Student: The target is a grass protein with a late embryogenesis abundant LEA-2 domain, and the binder is a 72-residue helical miniprotein.

Target sequence: MAIQHLLLVVFMASILHATSSATTNSTLAVATAYDALVQNNLPRGLLPQGVLSYSLIEGALDVALPYVCDVSISVAGTEYKFRYSRSVGGAIQSESITQVYGVRVQVDQAWVGLSQVQRAGKHVDLQLETARVSLPVRSLARSPECTQI

Starting binder: SIIEIVAKLLRKAQITMTRFLEEGDIESAEKVAEFYLKIIKKLLEKNNMKRLLKEFYFFEYFIKKFFYFLSQ

This is the structural model for those sequences.
């Protein structure tokens, strides 16, 4: 009991001491993050190129990227812009990721958080905080290059 | 063991929350906290870990108050 409370206090103190960003080592296996998507029947293009590492614990997917970066995808003449933080993730299950964090989509010049991804046949439905966007799976067939901002 | 899995989830939550806080992204840090706490709560409930659940509820309350004060 006392040890558990001490661990909680140390955990919170560590958060309060947060400073400038830390660099993650890039020597770890990166292909398995994309495999986690494919194994759940989700397109690889949901993650950009350049994944450093990932973890998957009890369905909790967390993916590390080297920097905050932007992706643009053009679909039927409409440009969609995505912003990935250095950590992105969520609860991955067959054909869905819920409670997504670290990804934002540009809507009317504002960046809006992505909260859920759901595959529905040939489309992937993106649930944003204030909107819903549907993209063809084929537009996400390959992982795009992510431009550092 | 369940305890080892919970410890791994807490460590991952801490690392990820800290990364967002260093970026000044309080909103994402809070989303991450809610995400991992929900998973941990469900795991403890599923495995009938009643004593740890009592301590977890206290921890959950503390984390929620922490983010409330950060948003002031």
């Amino acid at each position: 009991m006392a040890i558990q409370h001490l661990l909680l206090v140390v955990f919170m103190a560590s958060i309060l001491h947060a400073t400038s960003s830390a660099t993650t080592n890039s020597t770890l296996a990166v292909a398995t993050a994309y495999d986690a998507l494919v194994q759940n029947n989700l397109p690889r293009g949901l993650l950009p190129q350049g994944v450093l590492s990932y973890s998957l614990i009890e369905g909790a997917l967390d993916v590390a990227l080297p920097y905050v970066c932007d992706v643009s995808i053009s679909v039927a003449g409409t440009e969609y812009k995505f912003r990935y933080s250095r950590s992105v993730g969520g609860a991955i299950q067959s054909e869905s990721i819920t409670q997504v964090y670290g990804v934002r989509v540009q809507v009317d010049q504002a960046w809006v958080g992505l909260s859920q991804v759901q595959r529905a046949g040939k489309h992937v439905d993106l649930q944003l905080e204030t909107a819903r966007v549907s993209l063809p799976v084929r537009s996400l067939a390959r992982s795009p290059e992510c431009t550092q901002i | 063991s369940i305890i080892e899995i919970v410890a791994k989830l807490l460590r991952k939550a801490q690392i990820t929350m800290t990364r967002f806080l260093e970026e000044g992204d309080i909103e994402s840090a809070e989303k991450v906290a809610e995400f991992y706490l929900k998973i941990i709560k469900k795991l403890l409930e599923k495995n009938n870990m009643k004593r740890l659940l009592k301590e977890f509820y206290f921890f959950e309350y503390f984390i929620k108050k922490f983010f409330y004060f950060l948003s002031q």

Where does the binder sit?

Tutor: It lies across the target's strands and loops around Ile57, Ala60, Arg86 and Tyr101, and reaches a helical stretch bearing Leu8 and Ile15. Every structure and change in binding here is computed, not measured.

Student: What happens with tryptophan in place of the binder's Arg19 and phenylalanine in place of Glu22?

Tutor: Arg19 hydrogen-bonds to target Ser87, close to the like charge of target Arg86, and Glu22 rests on target Ala18. The predicted effect is negative. Trp19 leans on Arg86 but loses the hydrogen bond, Phe22 finds no partner, and the binder shifts. The lost bond may contribute.

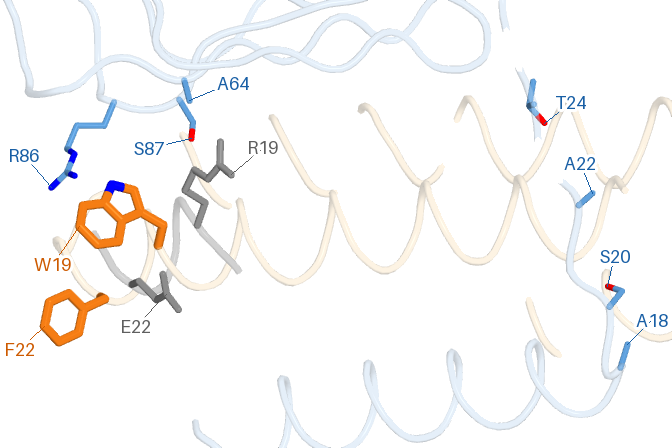
Tryptophan for Arg19 and phenylalanine for Glu22 near target Ala18, Arg86 and Ser87, with old side chains gray, new ones orange and target residues blue. These views use one predicted model apiece and draw its polar contacts as dashes; the text goes by what most predictions agree on, which may be fewer bonds.

Student: And asparagine in place of Glu22, with phenylalanine in place of Leu43?

Tutor: Glu22 meets target Ala18, while Leu43 only grazes target Glu58. The predicted effect is neutral. Phe43 lies against Glu58 and Asn22 loses contact, so perhaps small gains and losses cancel.

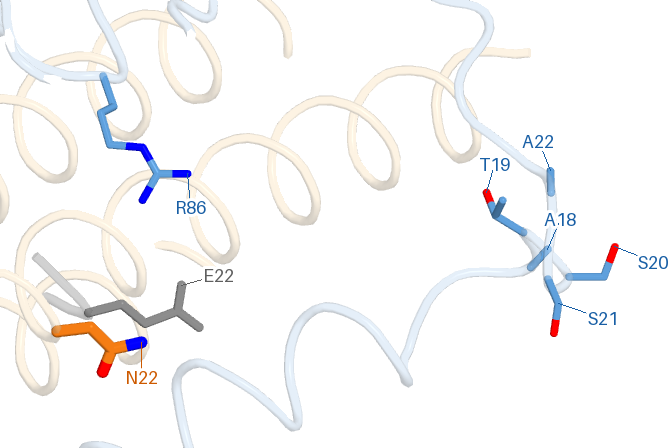
Asparagine for Glu22 near target Ala18 and Arg86.

Student: What about tyrosine in place of Glu22, methionine in place of Glu55 and histidine in place of Phe62?

Tutor: These touch target Ala18, Gln4 and Met12, respectively. Again the predicted effect is neutral. The binder moves, Met55 finds target Phe11, His62 brushes Gln4 and Tyr22 touches nothing consistently. The original contacts look dispensable.

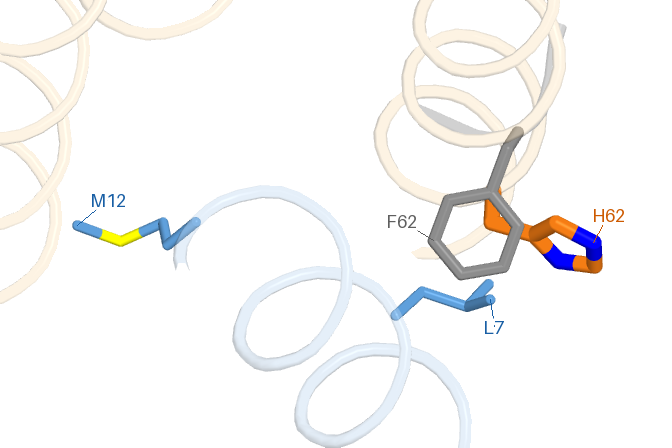
Histidine for Phe62 near target Leu7 and Met12.

Student: Suppose we put glutamine in place of Arg19, and lysine in place of both Glu22 and Glu55?

Tutor: Arg19 bonds to target Ser87, and the glutamates touch target Ala18 and Gln4. This mutant is neutral in its predicted effect. The lysines make no lasting contact, and Gln19 skims target Arg86 and Ser87. Relief of charge repulsion may offset the losses.

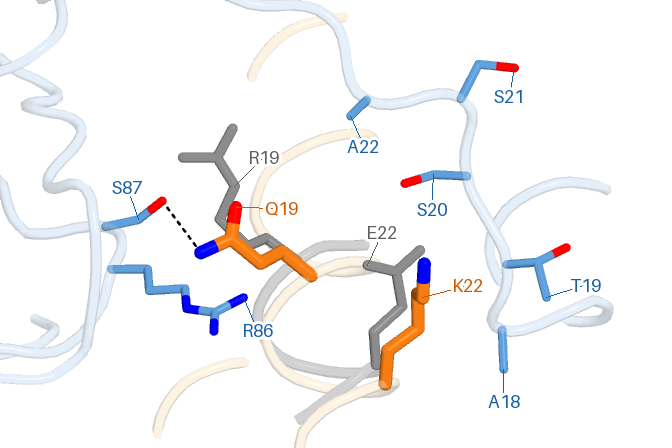
Lysine for Glu22 and glutamine for Arg19 near target Ala18, Arg86 and Ser87.

Student: How about leucine in place of Gln14 and of Phe20, with glutamine in place of Arg19?

Tutor: Gln14 grazes target Ser14, Arg19 bonds to target Ser87, and Phe20 covers target Ser85, Ser87, Tyr101 and Gly102. The predicted effect is negative. Leu14 has no partner, Gln19 bonds to Ser87 and the target's Arg86 backbone, and Leu20 keeps only Ser87 as the binder shifts. Leucine probably cannot replace the broad ring.

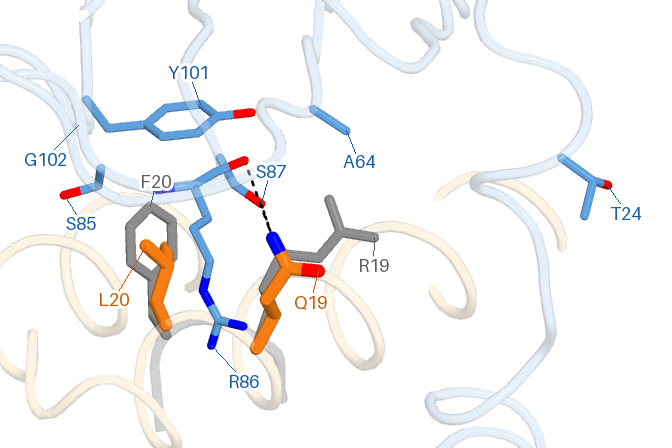
Leucine for Phe20 and glutamine for Arg19 near target Arg86, Ser87 and Tyr101.

Student: What of arginine in place of Lys8 and methionine in place of Phe35?

Tutor: Lys8 just reaches target Ile57, and Phe35 sits among target Ala60, Gly90, Ala91, Gln99 and Tyr101. The predicted effect is positive, making this the current lead. Arg8 settles against Ile57, Met35 keeps the same neighbours, and binder Lys31 bonds to the target's Leu114 backbone. Flexible methionine may fit this shallow patch better, though either substitution could be responsible.

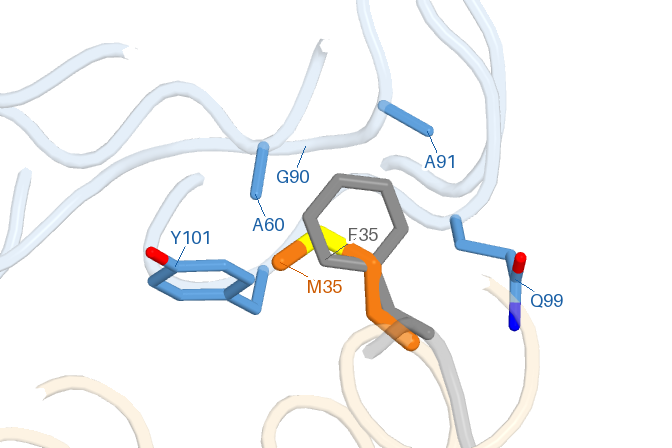
Methionine for Phe35 among target Ala60, Gly90, Ala91, Gln99 and Tyr101.

Student: On that lead, what about just glutamine in place of Arg19 and leucine in place of Phe20?

Tutor: Arg19 touches target Arg86 and Ser87, while Phe20 spans target Ser85, Ser87 and Tyr101. The pair has a negative predicted effect. Gln19 bonds to Arg86 and Ser87, but Leu20 loses Ser85, and binder Ser28 lets go of target Arg104. Since Gln19 also appears in a neutral mutant, suspicion falls on the leucine.

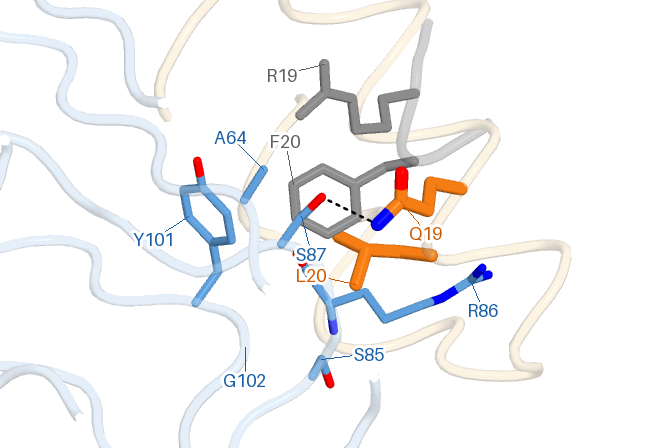
Leucine for Phe20 and glutamine for Arg19 beside target Ser85, Arg86, Ser87 and Tyr101.

Student: And phenylalanine in place of Gln14, histidine in place of Tyr36 and glutamate in place of Lys41?

Tutor: Gln14 touches target Phe11 and Ser14, Tyr36 rests on target Ala60, and Lys41 has no regular partner. Here the predicted effect is positive, and all three substitutions join the current lead. The binder resettles, His36 hydrogen-bonds to target Asp62, and binder Lys31 forms a salt bridge with target Glu129. Phe14 and Glu41 stay clear of the target. The new polar pairs may explain the gain, but no substitution is isolated.

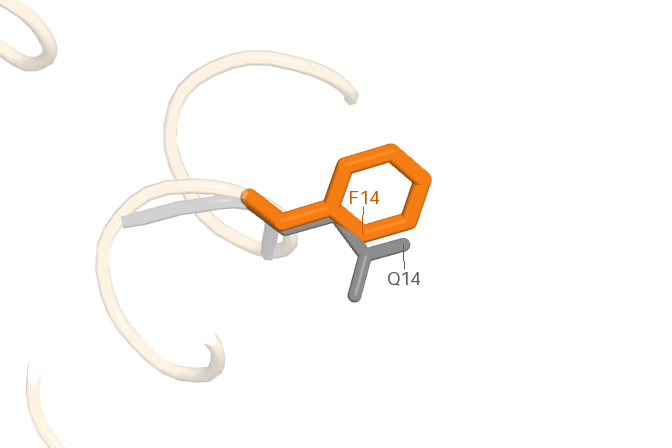
Phenylalanine for Gln14, with the old binder overlaid on the new pose and no target residue near enough to draw.

Student: What about glutamine in place of both Ala7 and Ser28?

Tutor: Ala7 grazes target Ile15, and Ser28 hydrogen-bonds to target Arg104. The predicted effect is neutral. Gln7 brushes target Ser14, while Gln28 lies along Arg104 and bonds to the target's Gly102 backbone. Binder Lys31 swaps its salt bridge for backbone hydrogen bonds, apparently an even trade.

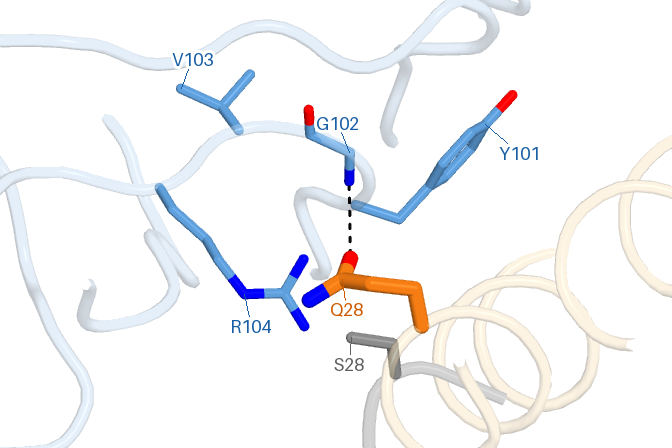
Glutamine for Ser28 near target Gly102 and Arg104.

Student: And glutamine in place of Ser28, asparagine in place of Lys38 and leucine in place of Phe66?

Tutor: Ser28 bonds to target Arg104, Lys38 touches target Gln99, and Phe66 is now out of steady contact. This too has a neutral predicted effect. Gln28 repeats its exchange, Asn38 bonds to Gln99, and Leu66 stays unengaged. Extra hydrogen bonds may simply replace ones made with water.

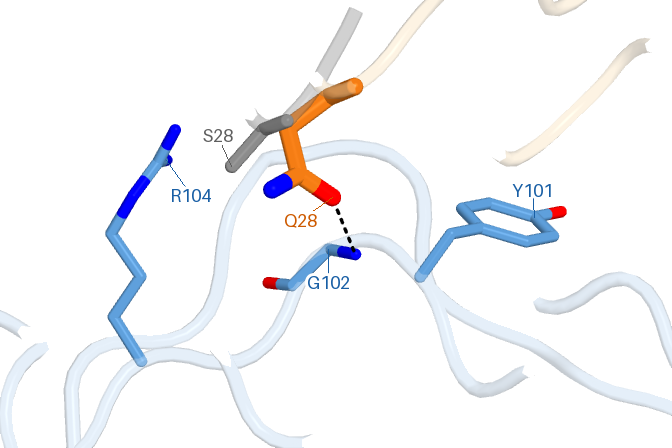
Glutamine for Ser28 beside target Tyr101, Gly102 and Arg104.

Student: What about phenylalanine in place of Val32, tyrosine in place of Met35 and glycine in place of Phe58?

Tutor: Val32 touches target Tyr101, Met35 fills the patch beside it, and Phe58 has no stable partner. The predicted effect is strongly negative. Phe32 keeps Tyr101, while Tyr35 loses it and bonds to the target's Gly59 and Ala60 backbone. The binder's first helix loses contacts with target Ile57, Glu58 and Tyr101. The rings may wedge it away, and glycine may destabilize the third helix.

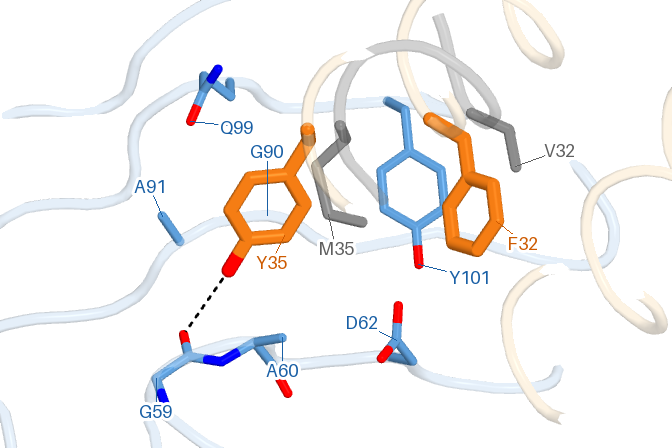
Tyrosine for Met35 and phenylalanine for Val32 near target Gly59, Ala60 and Tyr101.

Student: And asparagine in place of Ala7, with isoleucine in place of Val32?

Tutor: Ala7 skims target Ile15, and Val32 meets target Tyr101. Together they have a negative predicted effect. Asn7 makes no contact, and Ile32 keeps Tyr101, but the binder shifts and its Ser28 loses target Arg104. Even an extra carbon may crowd position 32, although asparagine also suits helices poorly.

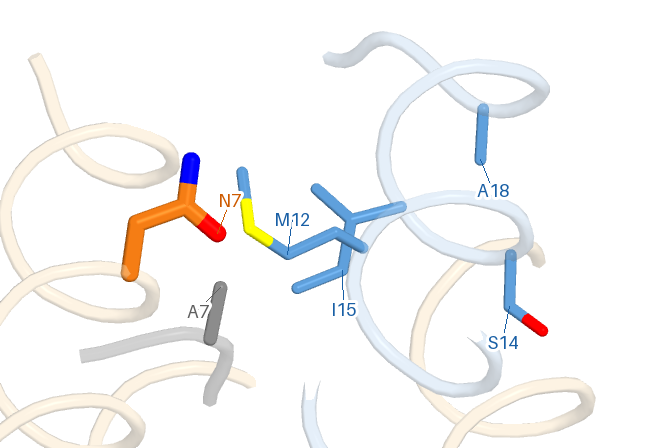
Asparagine for Ala7 near target Ser14, Ile15 and Ala18.

Student: How about glutamine in place of Ala7, valine in place of Thr16 and histidine in place of Leu43?

Tutor: Ala7 grazes target Ile15, Thr16 touches target Tyr101, and Leu43 now rests on target Glu58. The predicted effect is neutral. Gln7 is unengaged, His43 only brushes Glu58, and binder Lys46 forms a salt bridge there. Val16 keeps Tyr101, probably because it shares threonine's shape.

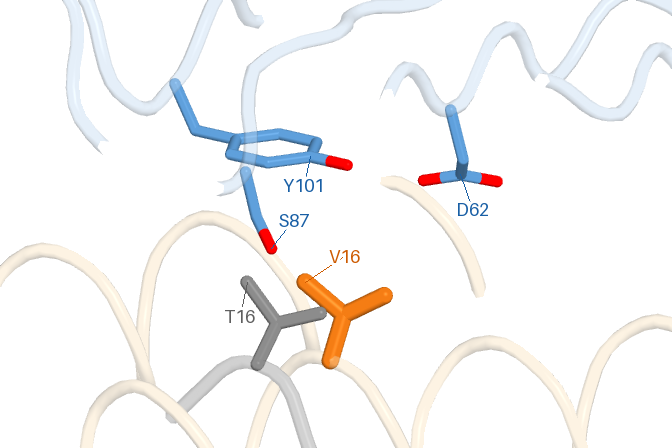
Valine for Thr16 near target Asp62, Ser87 and Tyr101.

Student: And glutamine in place of Ser28, with valine in place of Phe69?

Tutor: Ser28 bonds to target Arg104, and Phe69 lies outside the interface. Their predicted effect is neutral. Gln28 again reaches target Gly102 while binder Lys31 loses its salt bridge. Val69 stays uninvolved, so it presumably matters little.

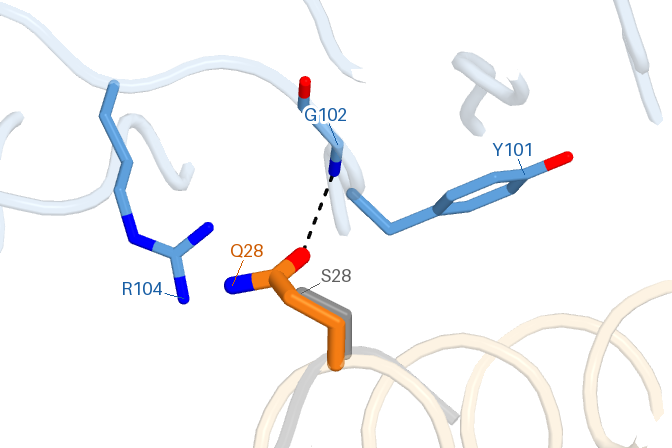
Glutamine for Ser28 next to target Gly102 and Arg104.

Student: What if glutamine in place of Ser28 comes with threonine in place of Ile39?

Tutor: Ser28 has its bond to target Arg104, and Ile39 touches target Glu58 and Ala60. The predicted effect remains neutral. Gln28 behaves as before, and Thr39 keeps only Glu58, suggesting that this contact with Ala60 is expendable.

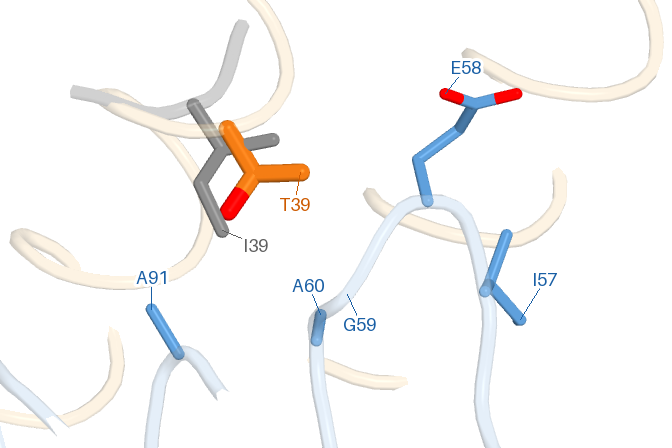
Threonine for Ile39 near target Glu58 and Ala60.

Student: What about isoleucine in place of Arg8 and tryptophan in place of Val32?

Tutor: Arg8 lies against target Ile57, and Val32 against target Tyr101. This mutant has a large negative predicted effect. Ile8 hardly reaches Ile57, and Trp32 spreads to target Asp62. Binder Thr16 loses Tyr101 and Ser28 loses target Arg104. Crowding at position 32 is again plausible, perhaps worsened by the shorter reach at position 8.

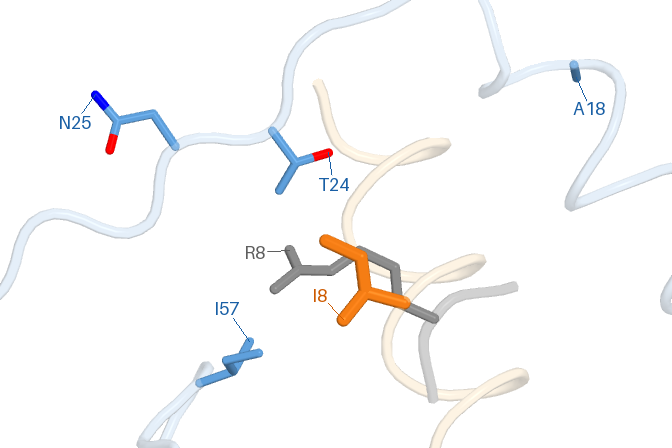
Isoleucine for Arg8 near target Asn25 and Ile57.

Student: And tyrosine in place of Glu4, with leucine in place of Phe58?

Tutor: Glu4 grazes target Ser21, and Phe58 has no lasting contact. The predicted effect is neutral, probably because neither newcomer engages the target.

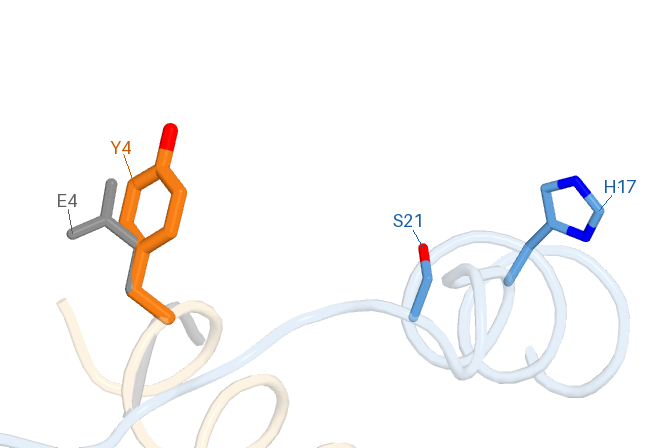
Tyrosine for Glu4 near target His17 and Ser21.

Student: What about methionine in place of Arg8 and tryptophan in place of Phe58?

Tutor: Arg8 touches target Ile57, while Phe58 is unpartnered. For this pair the predicted effect is neutral. Met8 keeps Ile57, and Trp58 reaches target Leu7. Length seems to matter more than charge at position 8.

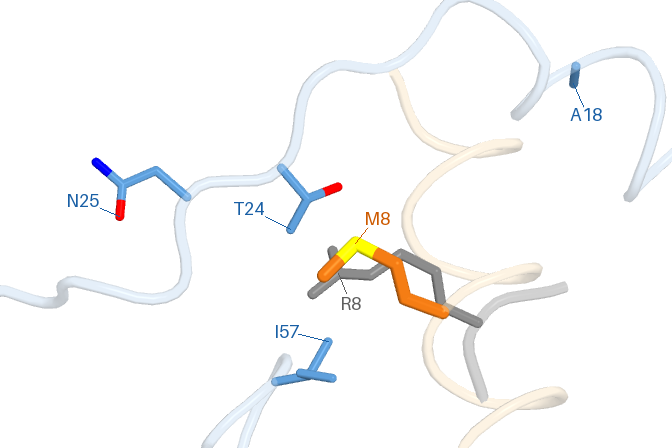
Methionine for Arg8 near target Asn25 and Ile57.

Student: And isoleucine in place of Leu10, valine in place of Thr16 and glutamine in place of Arg19?

Tutor: These contact target Ile15, Tyr101 and Ser87, respectively. The predicted effect is neutral. The binder shifts and Ile10 only brushes target Ser14, but Val16 keeps Tyr101 and Gln19 bonds to Ser87, which probably preserves what matters.

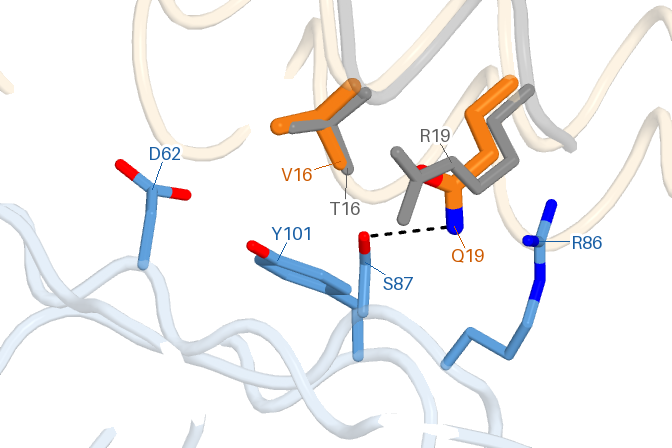
Valine for Thr16 and glutamine for Arg19 near target Arg86, Ser87 and Tyr101.

Student: Which design is best overall?

Tutor: The current lead, carrying Arg8, Phe14, Met35, His36 and Glu41. Its modelled interface is confident, and it is predicted to bind far better than the start.

Final binder: SIIEIVARLLRKAFITMTRFLEEGDIESAEKVAEMHLKIIEKLLEKNNMKRLLKEFYFFEYFIKKFFYFLSQ

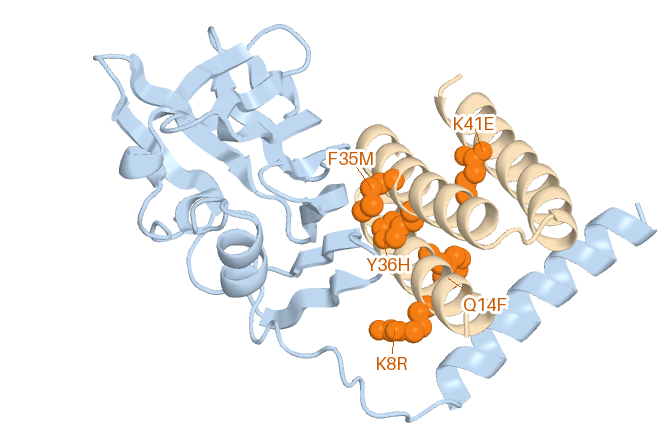
The final complex, with the target pale blue, the binder pale orange and side chains that differ from the start as orange spheres.

Student: So what does this target want?

Tutor: The predictions favor a close fit around target Tyr101: threonine or valine at binder position 16, phenylalanine at 20, valine at 32 and methionine at 35. They also favor a long side chain at 8 against target Ile57, a hydrogen-bond donor at 19 for target Ser87, histidine at 36 for target Asp62, and serine or glutamine at 28 beside target Arg104. The binder's third helix tolerates many substitutions.

They disfavor anything larger than valine at 32, leucine at 20 and tryptophan at 19, and possibly tyrosine at 35, isoleucine at 8 or glycine at 58. Each appears only alongside other substitutions, so these individual preferences remain inferences.